# Reading a Greasy Ridge: Substitutions in a Helical Binder to VapC

The target is the ribonuclease VapC from Verrucomicrobiota, a member of a family best known as the toxin halves of bacterial toxin-antitoxin pairs. The chemical problem here is a mostly hydrophobic surface with polar edges. The target's A21, A22, L25, L28 and A29 form a greasy helical stretch, with I14, P31 and F63 nearby. Around them sit the positively charged R17, the negatively charged E62, and the polar Q26, Q65 and Q66. A binder must cover the greasy part with side chains of suitable size and still satisfy the polar groups at the rim.

Target sequence: MKAASLDSSAWIEIAHRGANAAAFLQALADPASVIVSTIALYEVWKYSSVHGDETRANQLLEFMQQGIVVPPDSHLAIQAARLSIRHKLAMADSLIYATALAHNTILWTQDDDFKTLPHVRHLAKARNV

Starting binder sequence: MKKKEKKLRKKARKRISKAIDLLIALFGISKAYKNDKKLKDLYKRLIDKIVEVQEALDNGEFDDLEELIEDVKKLRSEVKEFLEEIKQ

Folding the sequences together gives this model.
Amino acid sequence: MKAASLDSSAWIEIAHRGANAAAFLQALADPASVIVSTIALYEVWKYSSVHGDETRANQLLEFMQQGIVVPPDSHLAIQAARLSIRHKLAMADSLIYATALAHNTILWTQDDDFKTLPHVRHLAKARNV
Amino acid sequence: MKKKEKKLRKKARKRISKAIDLLIALFGISKAYKNDKKLKDLYKRLIDKIVEVQEALDNGEFDDLEELIEDVKKLRSEVKEFLEEIKQ
């Protein structure tokens, strides 16, 4: 399995025990190969705090930090800006994607904004069964 | 349709959810136990079995589903024992 990055949608799917949770957990089989953008930490903590509480949000971030946490530096910020222009990505998405590319990972996501991009594994949100 | 099929679907979904809880727990200790072959084996086996259950649910293959649910139960027991052993 190639090294993996997950965007916020993938982490949240795991937390919700959603239909794609097992597939995303398969991408996490080797934590030494899992890259976690600090932008994803921001988005997940905010989402979990709003839709739950801070205790749950803190627990989820502790889970995420079993991977390798990477903050953007100036070089990564500029690369993210280039990707944002090229692929019409929002700022947060471009930073997460740039981080995934810089670390030679596959980005796992449910977000349709990444669907057609190279080095992305997109899983459509499953319909209720 | 059949009451038995509805009950099996509910049981399978519950087993998947509980199995995911254990995968989250295994991942949560994976940094500390990065070279543990049993952890890696249990993680992979549990993932593979969950995928089998989800495919049977999607395809309506209820004859296979009962056996798969039992396989998940046994594997969950192995994972629980592993997690208790390392708690010390």

In the starting binder, helix 1 supplied I20, L23, I24 and F27 to the hydrophobic surface, while D21 formed a salt bridge with the target's R17. Helix 2 added Y43, I47 and Q54. Structures and outcomes alike are computed, not measured: each effect reported here rests on an interface score from a structure prediction model. The parent sequence is the best design so far, and a substitution was carried forward only if it was predicted to improve on it.

## Trial 1: I24F

I24, on helix 1 of the binder, lay against the target's I14 and F63. The substitution I24F replaced a branched aliphatic side chain with a larger, flat aromatic one. The variant was predicted to bind about as tightly as the parent sequence, which was kept. F24 held both old contacts and added L60, while the binder's F27 lost its contacts with W11 and L28. Gains in one place may have been offset by losses in another.

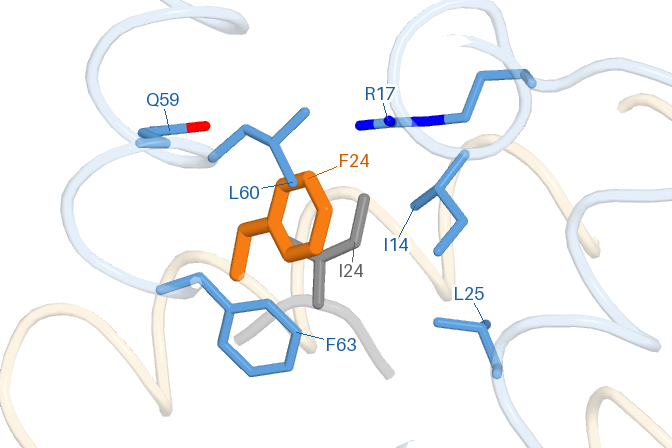
Close-up of I24F, with the old side chain in gray, the new one in orange and target residues including I14, L60 and F63 in blue. Each close-up shows one of several predicted models, with close polar atoms joined by dashes; the text goes by what most predictions agree on, which may be fewer bonds.

## Trial 2: A32K

A32, also on helix 1, had no steady contact with the target. A32K put a long, positively charged side chain there. By the model, the variant was neither more nor less likely to bind, and the parent sequence stayed in place. K32 found no steady partner either, which probably explains the flat result.

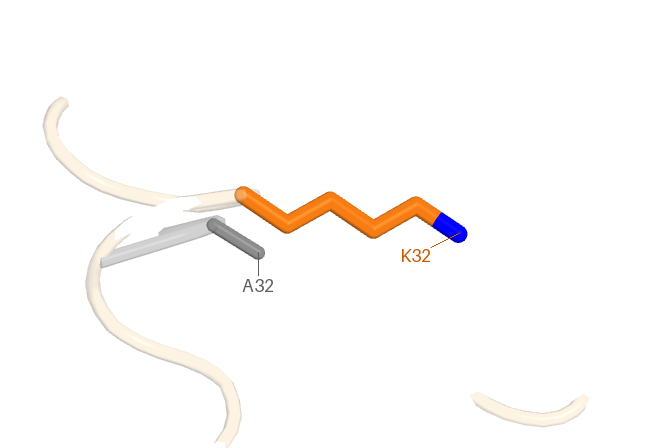
Close-up of A32K, where no target residue is close enough to be drawn.

## Trial 3: Y43H

Y43, on helix 2, rested against the target's L25 and A29, and its side chain hydrogen-bonded to the backbone of L25. Y43H exchanged the phenol for a smaller, more polar ring. The variant was predicted to bind more weakly, so it was dropped. H43 still made a hydrogen bond, now to the backbone of L28, and touched A29 and P31. Elsewhere, the binder's I24 lost I14 and F27 lost W11. These mixed changes do not settle why the prediction fell.

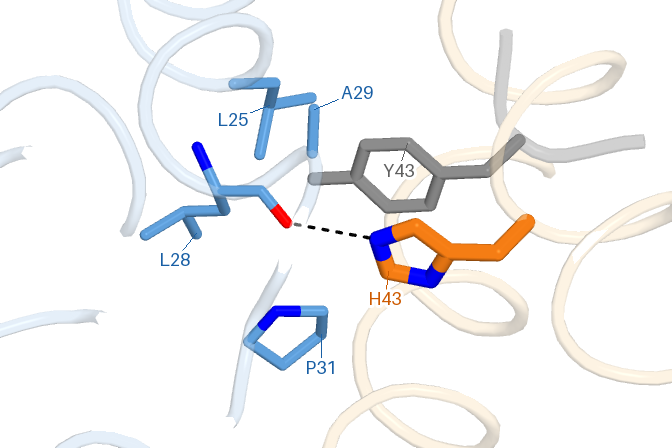
Close-up of Y43H, with the target's L25, L28, A29 and P31 drawn.

## Trial 4: D21Y/I47L

Two substitutions came together here. On helix 1, D21 formed the salt bridge with the target's R17; on helix 2, I47 sat against L25 and Q26. D21Y gave up the negative charge for an aromatic ring, and I47L moved the branch point of an aliphatic side chain. The modelled interaction was essentially unchanged, and the parent sequence was retained. Y21 still lay against R17, but without a salt bridge, while L47 touched L25 and A29. The pair cannot show whether one substitution compensated for the other.

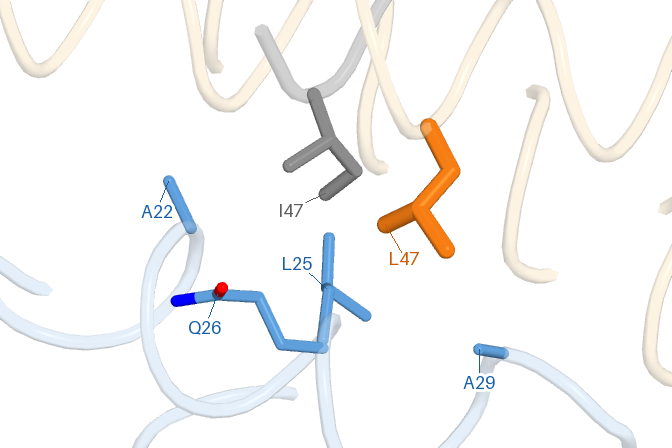
Close-up of I47L from the pair D21Y/I47L, with the target's A22, L25, Q26 and A29 drawn.

## Trial 5: Y43E

Position 43 came up again, this time with Y43E. The parent's Y43 contacted L25 and A29 and hydrogen-bonded to the backbone of L25; glutamate is negatively charged and has no ring. The model predicted binding about equal to the parent's, and the substitution was not carried forward. The binder had shifted on the target, however. E43 now only grazed F63, and D21 formed a salt bridge with R56. Because the pose moved, this result says little about how well glutamate suits the original site.

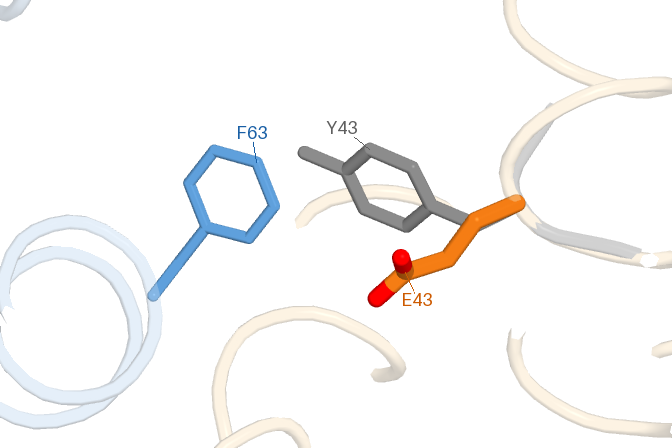
Close-up of Y43E, with the old binder laid onto the new pose and the target's F63 drawn.

## Trial 6: V51L

V51, on helix 2, had no steady contact with the target. V51L kept the side chain hydrophobic but made it larger. The variant was predicted to bind far more tightly, and it became the new parent sequence. L51 made only slight contact with the target's A22 and Q26. Extra hydrophobic reach may have helped, but contacts this light do not account for so large an effect.

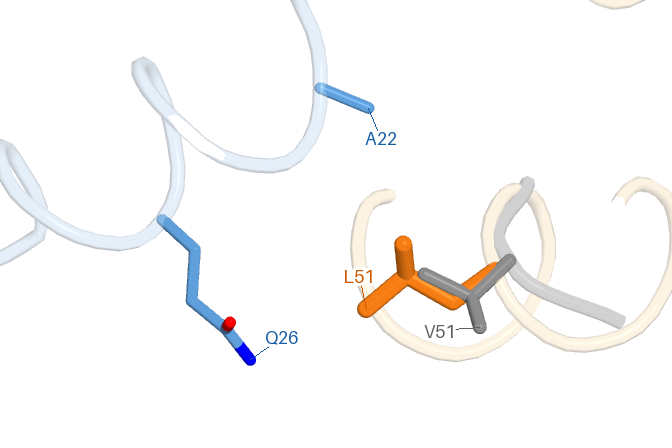
Close-up of V51L, with the target's A22 and Q26 drawn.

## Trial 7: I20V/Y43R

In the new parent, I20 on helix 1 lay against the target's R17 and A21, while Y43 on helix 2 contacted L25 and A29 and hydrogen-bonded to the backbone of L25. I20V trimmed the first side chain; Y43R replaced the second with a long, positively charged one. Together they were much less likely to bind, by the model, and the parent sequence stood. V20 kept both of its contacts, but R43 touched only P31, and its hydrogen bond was gone. Losing the tyrosine's contacts may have contributed, though the pair does not isolate either substitution.

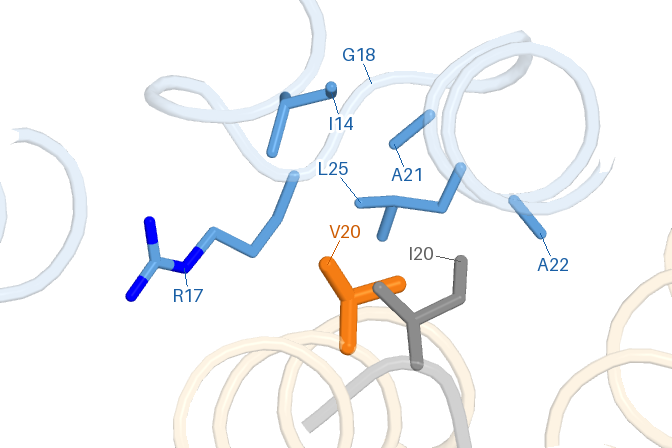
Close-up of I20V from the pair I20V/Y43R, with target residues including R17, A21 and L25 drawn.

## Trial 8: L23F

L23, on helix 1, rested against the target's L25. L23F introduced a larger, aromatic side chain. The modelled interaction became stronger, and L23F joined V51L in the parent sequence. F23 reached both L25 and L28. In the same model, Y43 hydrogen-bonded to the backbone of L28, while R13 lost its hydrogen bond to the backbone of V129. The likely benefit was the broader hydrophobic surface that phenylalanine offers to two leucines.

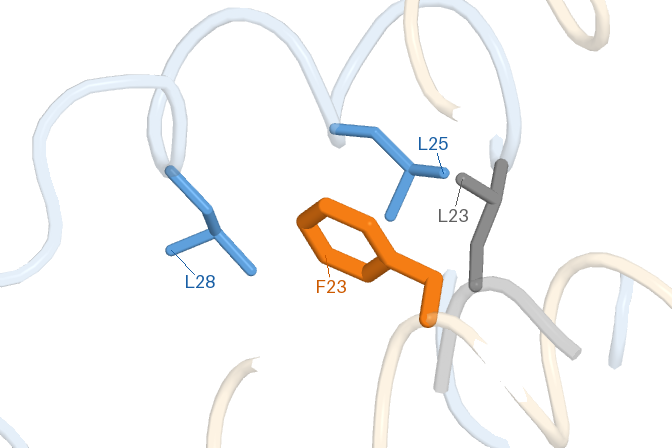
Close-up of L23F, with the target's L25 and L28 drawn.

## Trial 9: I20V/Y43F

I20 now contacted R17, and Y43 touched L28, A29 and P31 while hydrogen-bonding to the backbone of L28. I20V again shortened the aliphatic side chain, and Y43F removed only the tyrosine's hydroxyl. The combination was predicted to bind far more weakly, leaving the parent sequence as it was. V20 still lay against R17; F43 kept A29 and P31 but lost L28 and the hydrogen bond. On this evidence alone, the loss could belong to either substitution or to both.

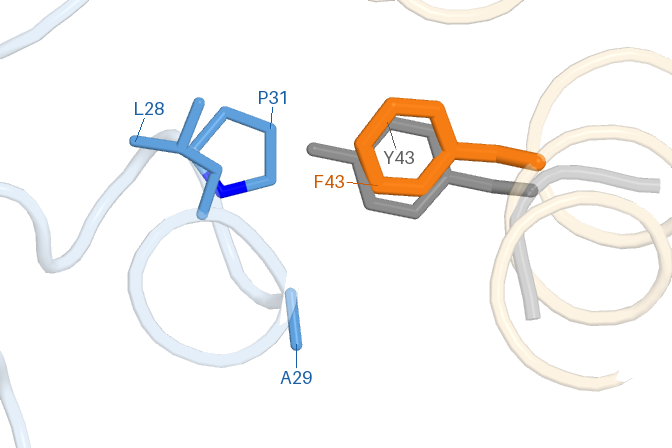
Close-up of Y43F from the pair I20V/Y43F, with the target's L28, A29 and P31 drawn.

## Trial 10: G28A

G28, on helix 1, came only lightly near the target's Q66. G28A added a single methyl group. Predicted binding held level, so the parent sequence did not change. A28 made the same light contact with Q66, and a methyl group was probably too small to gain anything more.

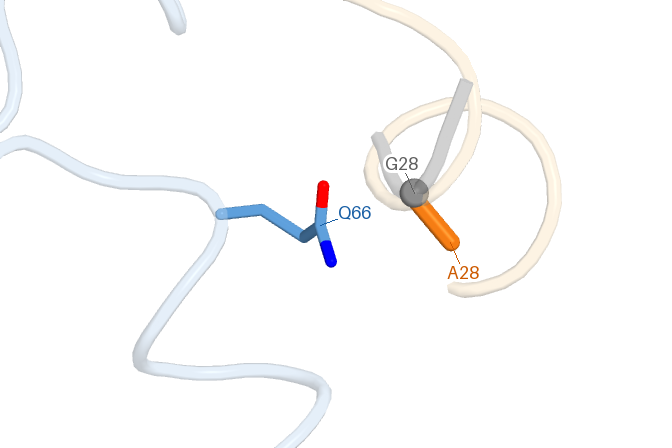
Close-up of G28A, with the target's Q66 drawn.

## Trial 11: I47F

I47, on helix 2, lay against A29 in the current parent. I47F put a bulky aromatic ring in its place. The modelled interaction became much weaker, and the substitution was discarded. Yet F47 touched more of the target than I47 had, reaching L25, Q26 and A29. The ring may simply have been too large for this spot, a cost that a list of contacts would not show.

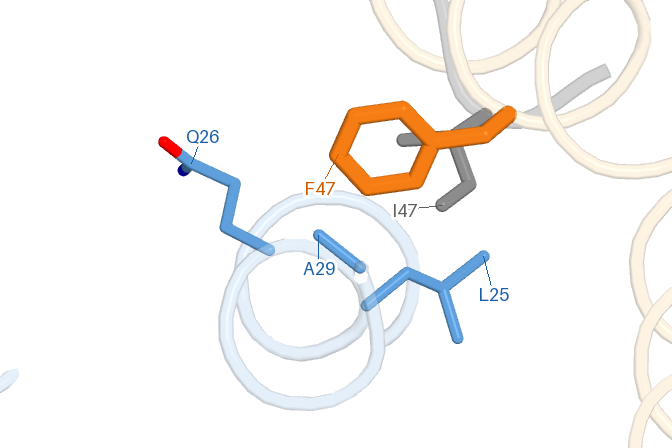
Close-up of I47F, with the target's L25, Q26 and A29 drawn.

## Trial 12: I20T

I20 rested against the target's R17. I20T replaced it with a smaller side chain carrying a polar hydroxyl. This variant was less likely to bind, by the model, and the parent sequence was kept. T20 still touched R17 and also met L25, so contact was not lost. A likely reason is that threonine offers less hydrophobic surface than isoleucine.

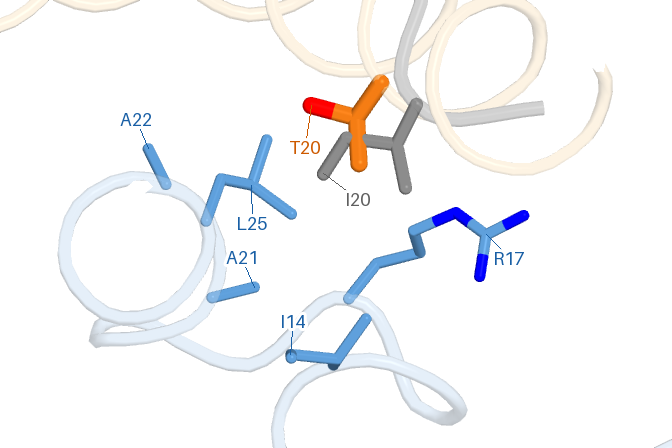
Close-up of I20T, with target residues including R17, A21 and L25 drawn.

## Trial 13: Y43F

Here Y43F was tested alone, in the same parent as in trial 9. Y43 contacted L28, A29 and P31 and hydrogen-bonded to the backbone of L28. The variant was predicted to bind about as well as the parent sequence, which remained in place. F43 kept A29 and P31 without the hydrogen bond, suggesting that the ring matters more here than the hydroxyl. The comparison also implies that the large loss in trial 9 depended on I20V, either by itself or in combination with Y43F.

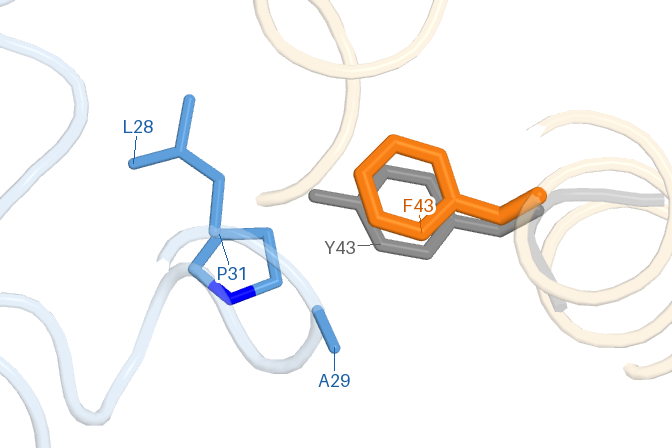
Close-up of Y43F on its own, with the target's L28, A29 and P31 drawn.

## Trial 14: F23H/I47K

F23 touched the target's L25 and L28, and I47 lay against A29. F23H swapped a hydrophobic ring for a more polar one, while I47K introduced a positive charge. The pair was predicted to bind far more weakly and was not carried forward. H23 kept L25 but lost L28; K47 touched L25 and A29. Polar and charged groups probably suit this greasy surface poorly, although the two effects cannot be separated.

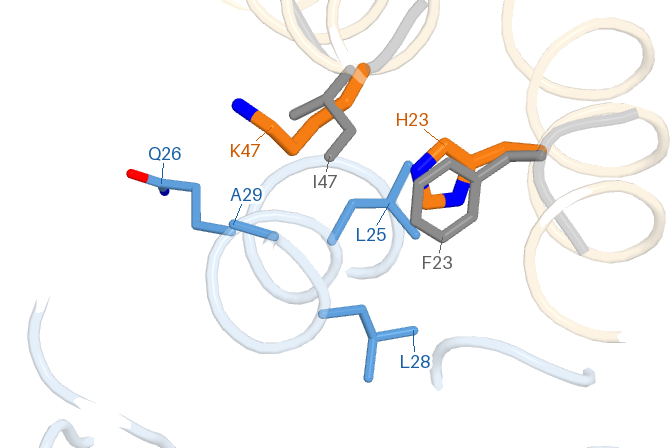
Close-up of F23H/I47K, with the target's L25, Q26, L28 and A29 drawn.

## Trial 15: G28M/I47L

G28 only brushed Q66, and I47 rested against A29. G28M added a long, flexible, hydrophobic side chain on helix 1, and I47L changed the aliphatic shape on helix 2. The pair was predicted to bind more tightly and became the parent sequence. M28 contacted E62, F63 and Q66, while L47 touched L25 and A29. Added hydrophobic contact is a plausible reason, but the gain belongs to the pair, since neither substitution was tested alone here.

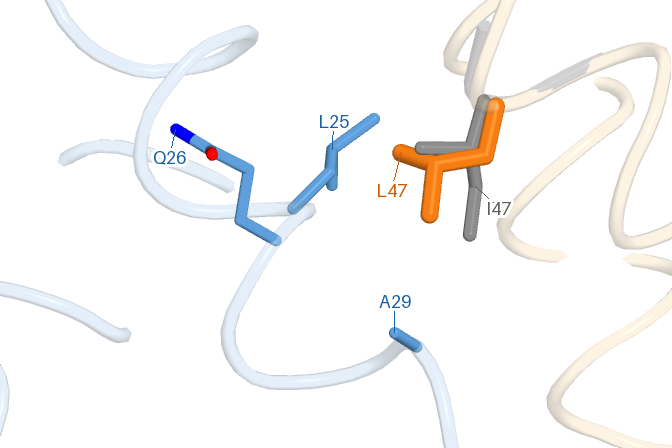
Close-up of I47L from the pair G28M/I47L, with the target's L25, Q26 and A29 drawn.

## Trial 16: I16Y/I24W

I16, on helix 1, made slight contact with A22, and I24 lay against F63. I16Y and I24W placed large aromatic side chains at both positions. The pair was much less likely to bind, by the model, and the parent sequence stayed. Y16 rested against A22, and W24 reached W11, I14, L60 and F63. Contact had grown while the prediction fell, so excess bulk is a possible cause, with the two substitutions left unseparated.

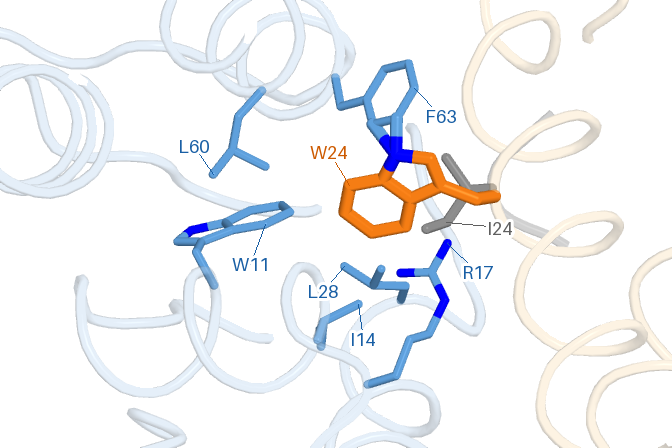
Close-up of I24W from the pair I16Y/I24W, with target residues including W11, I14, L60 and F63 drawn.

## The best design and what this target wants

The best design was the parent sequence left standing after trial 16. It carries L23F, G28M, I47L and V51L, and is predicted to bind far more tightly than the starting binder.

Final binder sequence: MKKKEKKLRKKARKRISKAIDLFIALFMISKAYKNDKKLKDLYKRLLDKILEVQEALDNGEFDDLEELIEDVKKLRSEVKEFLEEIKQ

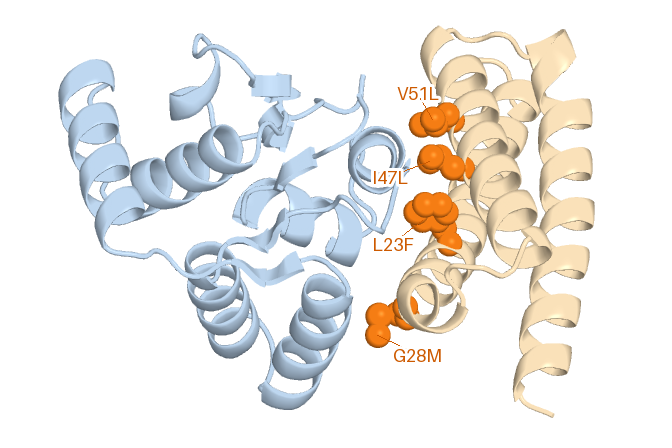
The whole final complex, with the target in pale blue, the binder in pale orange and the side chains that differ from the start shown as orange spheres.

The predictions favor a hydrophobic core on helix 1. Position 20 seems to want isoleucine: threonine was predicted to be worse, and valine appeared only in pairs that fell sharply. Position 23 favors phenylalanine, which covers the target's L25 and L28. At position 24, isoleucine served well and phenylalanine was tolerated, while tryptophan appeared only in a failing pair. F27, never varied, touches L28, P31, F63 and Q66 in the final model. Methionine at 28 reaches E62, F63 and Q66, but its benefit was seen only alongside I47L; alanine there changed nothing.

On helix 2, position 43 works with tyrosine or phenylalanine, whereas histidine was predicted to be worse. Glutamate held level only with a shifted pose, and arginine was tried only in a failing pair. Position 47 favors a medium-sized aliphatic side chain: phenylalanine was much worse, and lysine appeared only in a pair that did badly. Leucine at 51 brought a large predicted gain that its contacts do not fully explain.

At the rim, D21 pairs its charge with the target's R17, though the one test without that charge, made alongside I47L, held level. Overall, the predictions favor hydrophobic side chains fitted in size to the greasy ridge. They advise against placing polar groups or excess bulk there, and against assuming that more contact means tighter binding.